Side-chain swaps in a minibinder against an McjB C-terminal domain-containing protein

The binder covered a surface made of helices, neighboring strands and a loop on the microcin J25-processing protein McjB C-terminal domain-containing protein from Actinomycetes. All structures and binding outcomes described here came from computation, and none was measured in an experiment.

Target sequence: MTSPCAIPPRTSVGRARVLPGIAAGIAAVLAKLPPKYLCATMEFVRGAARPAPAVVVADAREAVLAASLRCAVDGCLRLSIATALLCRFRGVWPTWRVGVRSTPFSAHAWVEADGRAIGESFPDGYYHPILTVAPRGFA

Starting binder sequence: MKAFKKFVENFSPEEQFQIFKDFEEMLKEKGLEKELEKLRKIMKEKGIPENPEDFFERMINEGLEEFAEAIVDMMIYYAFFLPQ

Backbone model:
Amino acid sequence: MTSPCAIPPRTSVGRARVLPGIAAGIAAVLAKLPPKYLCATMEFVRGAARPAPAVVVADAREAVLAASLRCAVDGCLRLSIATALLCRFRGVWPTWRVGVRSTPFSAHAWVEADGRAIGESFPDGYYHPILTVAPRGFA
Amino acid sequence: MKAFKKFVENFSPEEQFQIFKDFEEMLKEKGLEKELEKLRKIMKEKGIPENPEDFFERMINEGLEEFAEAIVDMMIYYAFFLPQ
């Protein structure tokens, strides 16, 4: 009779969502900052991180959406911040942007990689970027 | 990086003013008329005209650049913080 090890596994499913969930929690706090302080904070967190490839950014964005119902339902700002934070935890950085449009006035926040918005449906030029935190170039 | 600088660079004076008027409508739609009236009172006390061609430029030239920056930051903040 073979007896398997009875030690229960650690919460492997919850562990797959721990880091994205932390990123979402931090993003919820950061999203409440006035824009100038938010931008400064994102620049600080970005540091000298290298550009994230599009697939890494897309995976991070999907992981945040899976871990945070709030980001999935009504939170483009939180989602964009959390995605950037998760990328940073993974050693890279997307281009993080906030843009606005007129008529009617609205704002949107998103991430870019490889020269394009990731996971967005709006056409190019729909929002005018007014905050940008891109990866620093060559260090 | 200041949102105000990019806002002024990316929008004409008429667009800047129209964005501000859209923001006022957003506040009305979200039930924030009291906040809007407080903002209008402050603007009147500072002598800010409702002129679409030089609204933000006028504030810069009259030593009110920090107030203009605060308005732009406030517009962005409310655009995200209020349900859309």
């Amino acid at each position: 009779m073979t007896s398997p090890c009875a030690i229960p596994p650690r919460t492997s499913v919850g562990r797959a969502r721990v880091l994205p969930g932390i990123a979402a929690g931090i993003a919820a706090v950061l999203a409440k900052l006035p824009p100038k302080y938010l931008c400064a904070t994102m620049e600080f967190v970005r540091g000298a991180a290298r550009p994230a490839p599009a697939v890494v950014v897309a995976d991070a964005r999907e992981a945040v959406l899976a871990a945070s119902l709030r980001c999935a339902v009504d939170g483009c700002l939180r989602l964009s911040i959390a995605t950037a934070l998760l990328c940073r935890f993974r050693g890279v950085w997307p281009t993080w942007r906030v843009g606005v449009r007129s008529t009617p006035f609205s704002a949107h926040a998103w991430v870019e990689a490889d020269g394009r918005a990731i996971g967005e449906s709006f056409p190019d030029g729909y929002y005018h970027p007014i905050l940008t935190v891109a990866p620093r170039g060559f260090a | 990086m200041k949102a105000f600088k990019k806002f002024v660079e990316n929008f004409s004076p008429e667009e800047q003013f129209q964005i501000f008027k859209d923001f006022e409508e957003m506040l009305k739609e979200k039930g924030l008329e009291k906040e809007l009236e407080k903002l209008r009172k402050i603007m009147k006390e500072k002598g800010i005209p409702e002129n679409p061609e030089d609204f933000f430029e006028r504030m810069i030239n009259e030593g009110l650049e920090e107030f203009a920056e605060a308005i732009v930051d406030m517009m962005i903040y409310y655009a995200f913080f209020l349900p859309q």

The 84-residue starting design met the target mainly through helices 1, 2 and 5 and the loop residue Phe11. It served as the first reference. Each trial was made from and compared with the reference, meaning the best design so far, and swaps were carried forward only when they improved on it.

In trial 1, F80Y gave a large predicted loss. Phe80, in binder helix 5, had nestled among target Cys76, Leu77, Val98, Ala107, His108 and Ala109, whereas tyrosine reached only Ser106 and Ala107. The binder shifted, and its Ala3, Asn10 and Asp22 also lost interactions. This mostly nonpolar pocket probably could not accommodate the added hydroxyl.

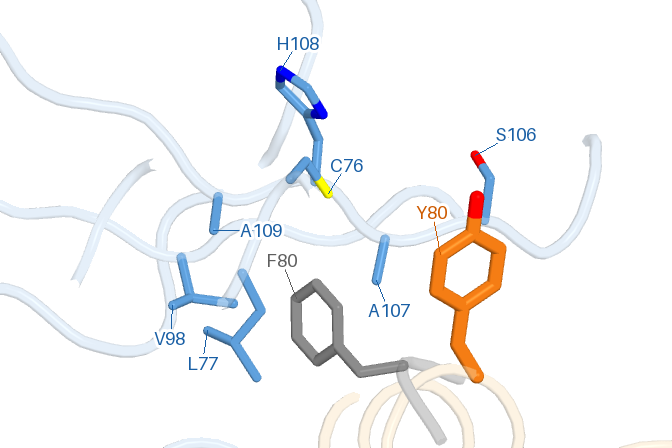
F80Y is shown with the old side chain in gray, the new one in orange and target residues, including Leu77, Val98 and Ala107, in blue. The close-ups each come from a single predicted structure, whose polar contacts are dashed; the description keeps to bonds found in a majority of the models.

I76E, in trial 2, was predicted to be strongly deleterious. Ile76 of binder helix 5 had rested against target Pro35 and Ile130, and the variant could not be placed reliably on the target. Burying a carboxylate between nonpolar side chains is costly, which was the likely cause.

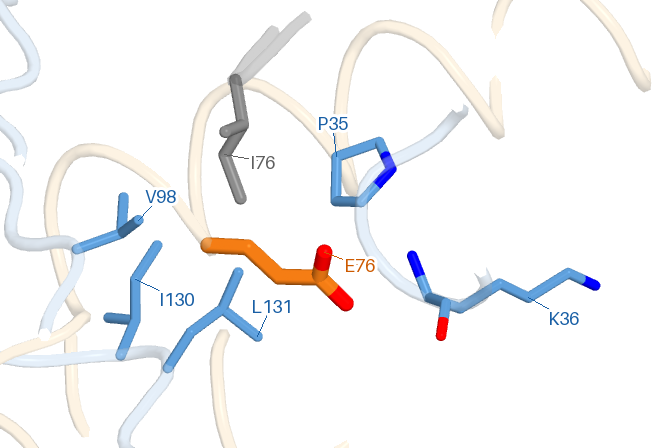
I76E is overlaid on the reference pose beside target Pro35, Val98 and Ile130.

Trial 3 combined F7W with I76Q and was predicted to impair binding severely. Phe7 in binder helix 1 had only grazed target Ile130, a residue on which binder Ile76 also leaned. No dependable bound arrangement emerged. The result fitted a need for a nonpolar residue at position 76, although the bulky tryptophan could also have contributed.

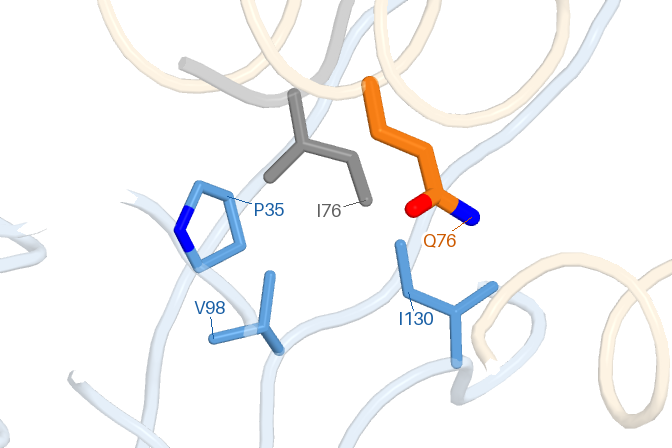
I76Q is shown with target Pro35, Val98 and Ile130.

Trial 4, M1W, produced a predicted loss. The binder's N-terminal methionine had made no lasting contact, while tryptophan lay against target Pro35, Lys36, Cys39 and Leu131. The added packing did not explain the outcome, but it showed that touching more of the target need not make a better design.

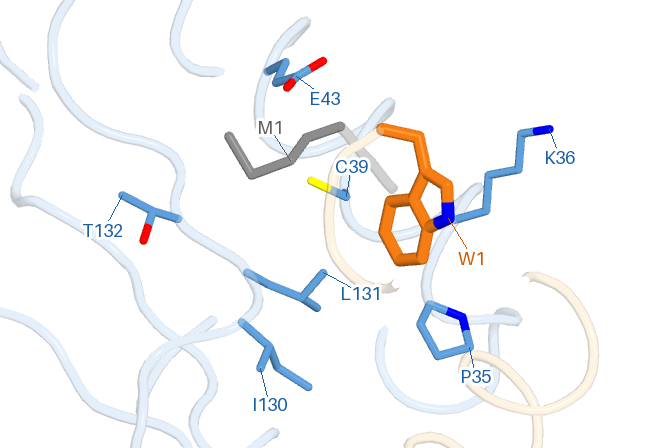
M1W appears with target Pro35, Lys36, Cys39 and Leu131.

The pair K6L and M75I, in trial 5, was predicted to be harmful. Leu6 in binder helix 1 still met target Ile130, and Ile75 in helix 5 still met target Phe105, but binder Tyr77 parted from target Lys32. The branched side chains may have altered how the helices sat, though neither swap was tested alone.

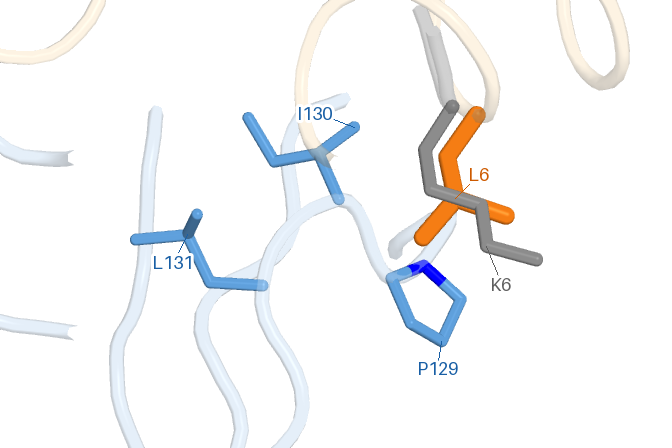
K6L is drawn beside target Pro129, Ile130 and Leu131.

A large predicted loss followed F11N in trial 6. Binder Phe11 had lain against target Val100 and His128, whereas asparagine kept only His128, to which it formed a hydrogen bond. Other contacts rearranged: binder Ile19 moved from target Ser102 to Val100, and binder Asp22 lost its hydrogen bond to target Phe105. A small polar group apparently could not replace the ring's broad nonpolar surface.

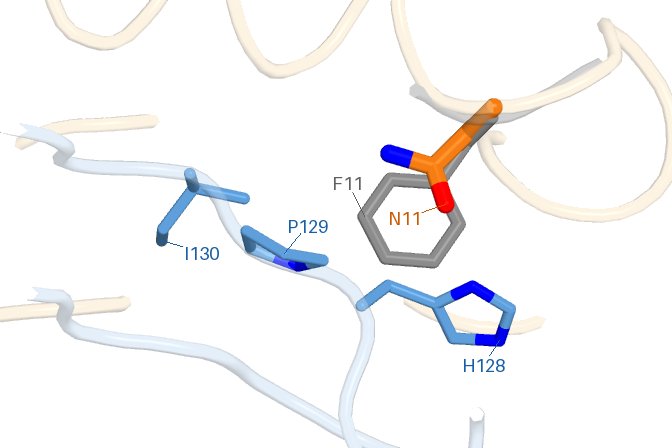
F11N is shown near target His128, Pro129 and Ile130, with the earlier binder overlaid on the new pose.

In trial 7, F80V was predicted to be neutral and was not retained. Valine touched only target Leu77 and Ala107. Meanwhile, binder Phe81 settled against target Lys32, and binder Asn10 lost its hydrogen bond to the backbone of target Pro129. Set beside F80Y, this suggested that the pocket tolerated a smaller nonpolar group better than a longer, more polar one.

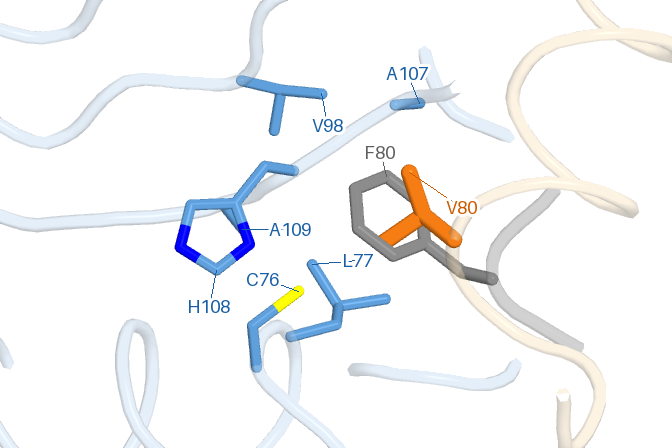
F80V is shown among target Cys76, Leu77, Val98 and Ala107.

Trial 8 made two swaps in helix 1, A3V and K6N, which together were predicted to be deleterious. Val3 kept target Leu131 and added Pro35, while Asn6 stayed on target Ile130 and formed a hydrogen bond to its backbone. These contacts offered no clear reason for the loss.

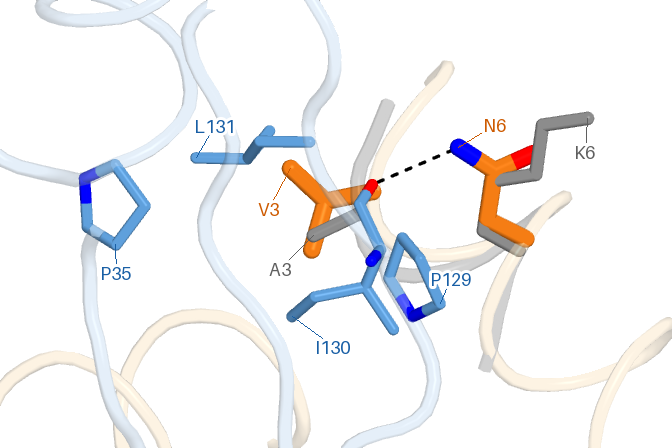
A3V and K6N appear with target Pro35, Ile130 and Leu131.

M75W with F81Q, in trial 9, was predicted to impair binding. In binder helix 5, Trp75 only brushed target Phe105, where methionine had packed, and Gln81 gave up a marginal contact with target Lys32. Binder Ala3, Asn10 and Tyr77 also lost interactions. The rigid indole may have fitted less well than flexible methionine, but the two effects could not be separated.

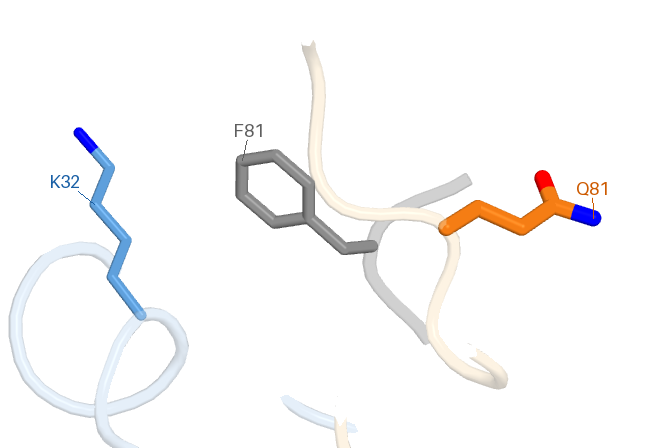
F81Q is drawn next to target Lys32.

For D22Y, trial 10 returned a predicted loss. Asp22 in binder helix 2 had both touched target Phe105 and formed a hydrogen bond to its backbone. Tyrosine lay against target Thr103 and Phe105 without that bond, suggesting that the short carboxylate suited this loop better than extra aromatic surface did.

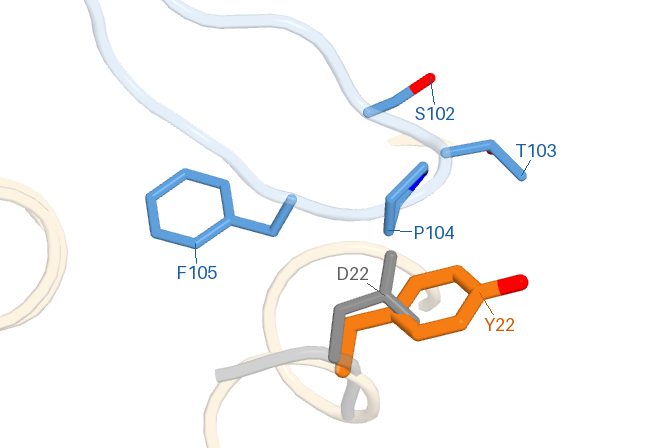
D22Y is shown with target Ser102, Thr103, Pro104 and Phe105.

In trial 11, F81H was predicted to improve binding. Phe81 in binder helix 5 had only skimmed target Lys32, whereas histidine formed a hydrogen bond to the backbone of target Ala31. Binder Met26 also came into contact with target Phe105. A ring able to bond to the backbone probably suited this edge of the site better than a purely nonpolar one. The variant became the reference.

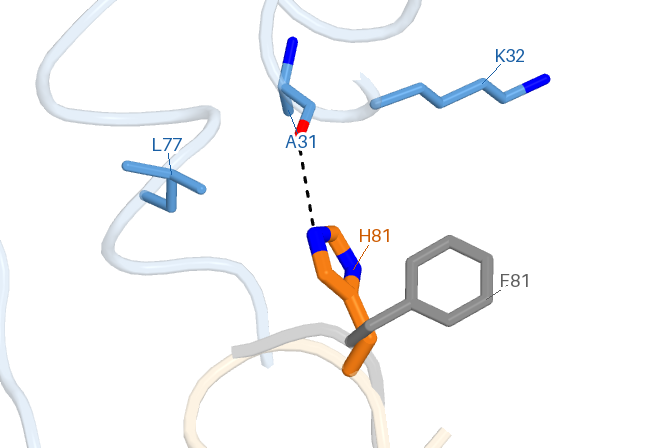
F81H appears with target Ala31, Lys32 and Leu77.

Trial 12 paired D73I with A79T, both in helix 5, and was predicted to be harmful. Ile73 remained on target Pro35, while Thr79 contacted target Ser106 and Ala107 in place of Phe105. Binder Phe11 and Tyr77 gained contacts, but Ala3 left target Leu131 and Asn10 lost its hydrogen bond. The larger threonine may have nudged the helix, although its role was not isolated.

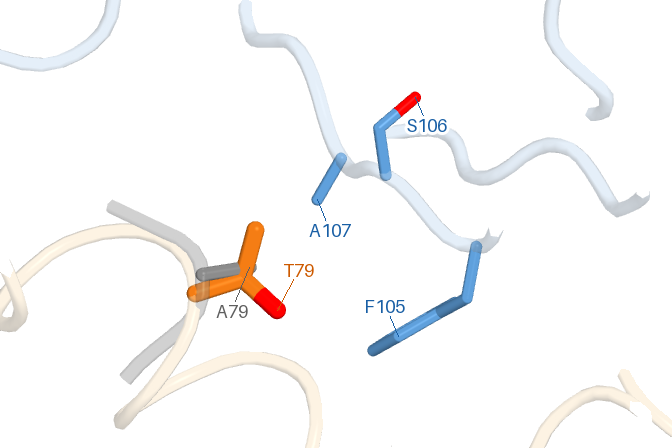
A79T is drawn with target Phe105, Ser106 and Ala107.

I48D and F56Y, in trial 13, brought a large predicted loss. Neither Ile48, in a binder loop, nor Phe56, in helix 4, had been in sustained contact with the target, yet the variant had no trustworthy placement. Making these nonpolar residues more polar may have disturbed the binder's own fold.

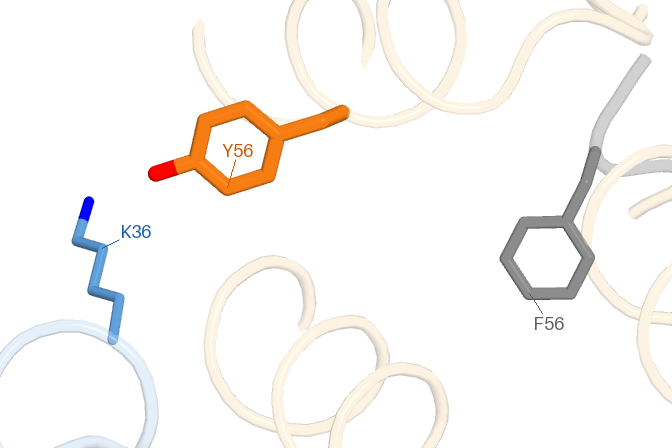
F56Y is overlaid on the reference pose near target Lys36.

Trial 14, K2F, was predicted to be highly deleterious. Lys2, near the binder's N terminus, had made only glancing contact with target Ile130, and with phenylalanine the binder's position became uncertain. So faint an original contact did not account for an effect of this size.

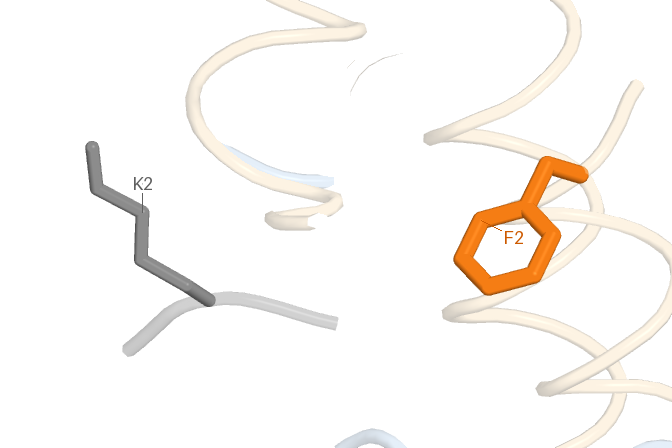
K2F is overlaid on the reference pose, with no target residue close enough to be drawn.

A3L, in trial 15, was predicted to be harmless, and the reference stayed unchanged. In binder helix 1, leucine contacted target Ile130 and Leu131, as alanine had in the reference. Binder Asp73 gained a hydrogen bond to the backbone of target Lys36 and binder Phe11 reached target Arg101, while Asn10 lost its bond to target Pro129. These changes may have offset one another.

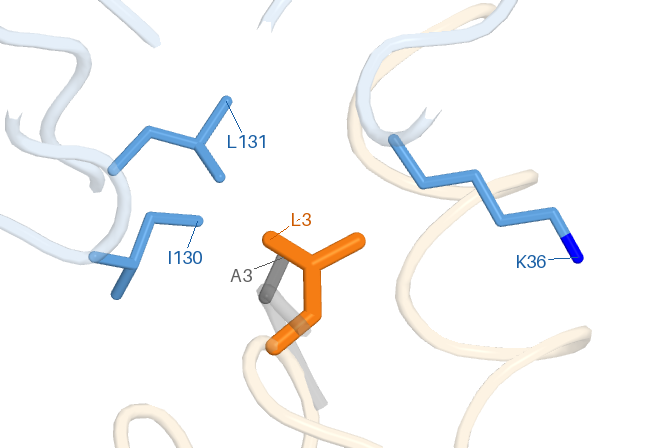
A3L is shown beside target Lys36, Ile130 and Leu131.

In trial 16, Q18V and Q84V together gave a predicted loss. Val18 in binder helix 2 just grazed target Thr103, where glutamine had made no lasting contact, and the C-terminal Val84 lost a faint contact with target Asp74. Binder Met26 also separated from target Phe105, so the cost may have been indirect.

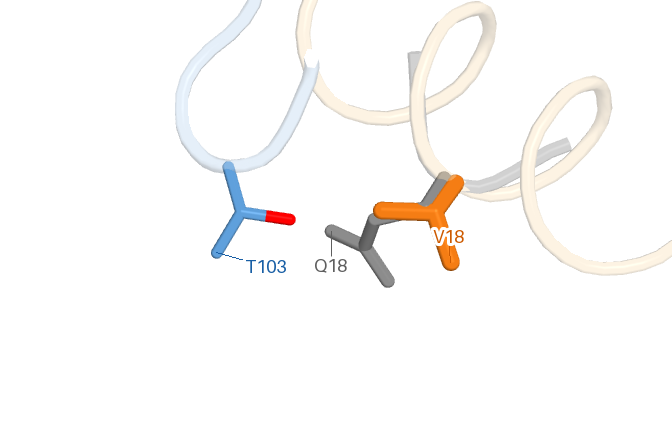
Q18V appears next to target Thr103.

Trial 17 combined V8K with I19M and was predicted to be beneficial. Position 8 in binder helix 1 had no persistent target contact before or after. In helix 2, Met19 kept isoleucine's contacts with target Ser102 and Phe105 and extended to Val100. Binder Phe11 added target Arg101 and Ser102, although Asn10 lost its hydrogen bond. Methionine's longer, flexible chain plausibly fitted this surface better, but a contribution from Lys8 could not be excluded. Both swaps joined F81H in the reference.

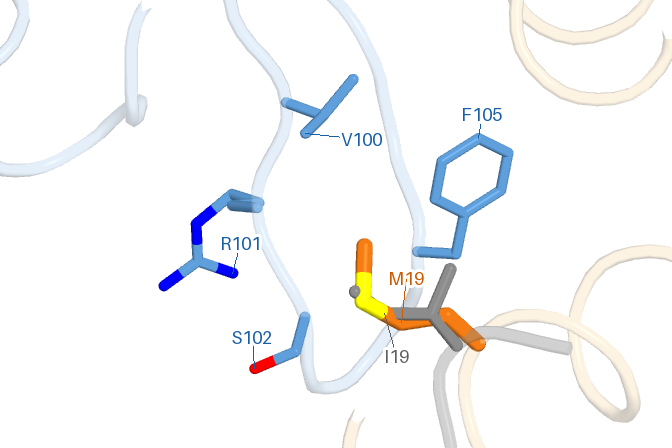
I19M is drawn with target Val100, Arg101, Ser102 and Phe105.

K6E with D73N, in trial 18, was predicted to be neutral, and neither was kept. Glu6 stayed against target Ile130 despite the reversed charge, and Asn73 retained target Pro35 while bonding to the backbone of Lys36. Binder Ala3, Ile76 and Tyr77 lost contact with target Leu131, Ile130 and Lys32, respectively, perhaps cancelling any benefit from the new bond.

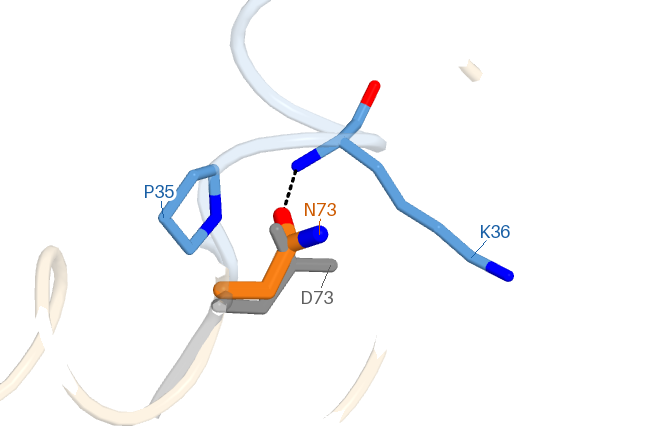
D73N is shown with target Pro35 and Lys36.

In trial 19, F11Y and D73H were predicted to impair binding. Both residues preserved the earlier packing and added hydrogen bonds to the target backbone, Tyr11 at Val100 and His73 at Lys36. However, binder Ala3 came away from target Leu131, and binder Tyr77 from target Lys32. The new bonds may not have repaid those losses or the cost of removing polar groups from water.

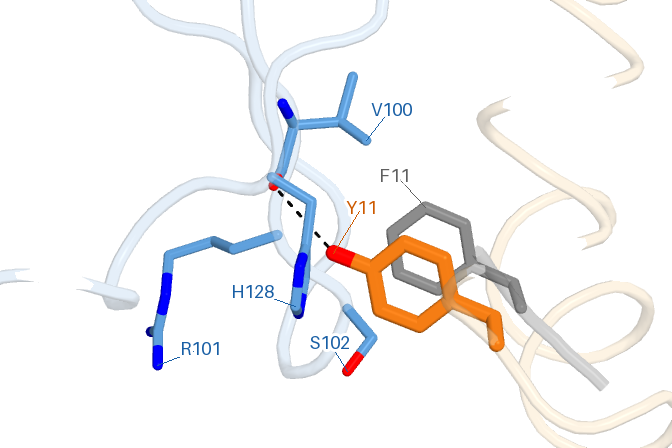
F11Y appears among target Val100, Arg101, Ser102 and His128.

The best design overall came from trial 17 and carried V8K, I19M and F81H. It showed a large predicted gain over the start, and its interface was modelled with confidence.

Final binder sequence: MKAFKKFKENFSPEEQFQMFKDFEEMLKEKGLEKELEKLRKIMKEKGIPENPEDFFERMINEGLEEFAEAIVDMMIYYAFHLPQ

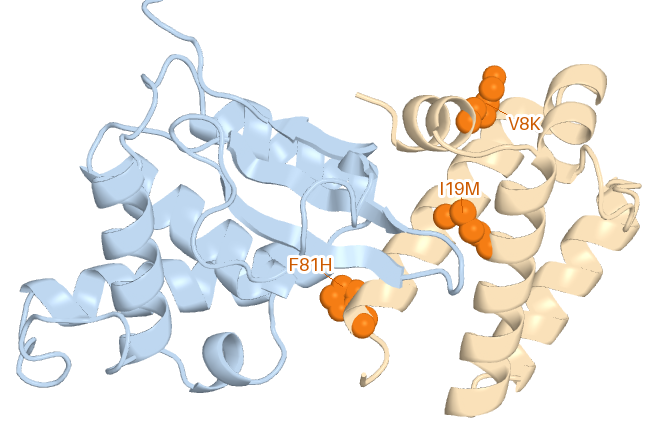
The whole final complex is shown with the target in pale blue, the binder in pale orange and the side chains that differ from the start as orange spheres.

Overall, the predictions favored nonpolar side chains at three binder positions: Ile76 against target Pro35 and Ile130, Phe11 across target Val100 and His128, and Phe80 in the pocket around target Leu77 and Ala107, where valine was also tolerated. Binder Met19, Met26, Met75 and Ala79 gathered around target Phe105, although their individual contributions were not isolated. Polar residues were favored at two positions that bonded to the target backbone, binder Asp22 at Phe105 and binder His81 at Ala31.

The predictions argued against the polar replacements tried at binder positions 11, 76 and 80, against tyrosine at 22, and against aromatic residues at 1 and 2. They also disfavored making binder Ile48 and Phe56 more polar together, even though neither held the target directly. Extra packing or a new hydrogen bond was not enough on its own for a predicted gain.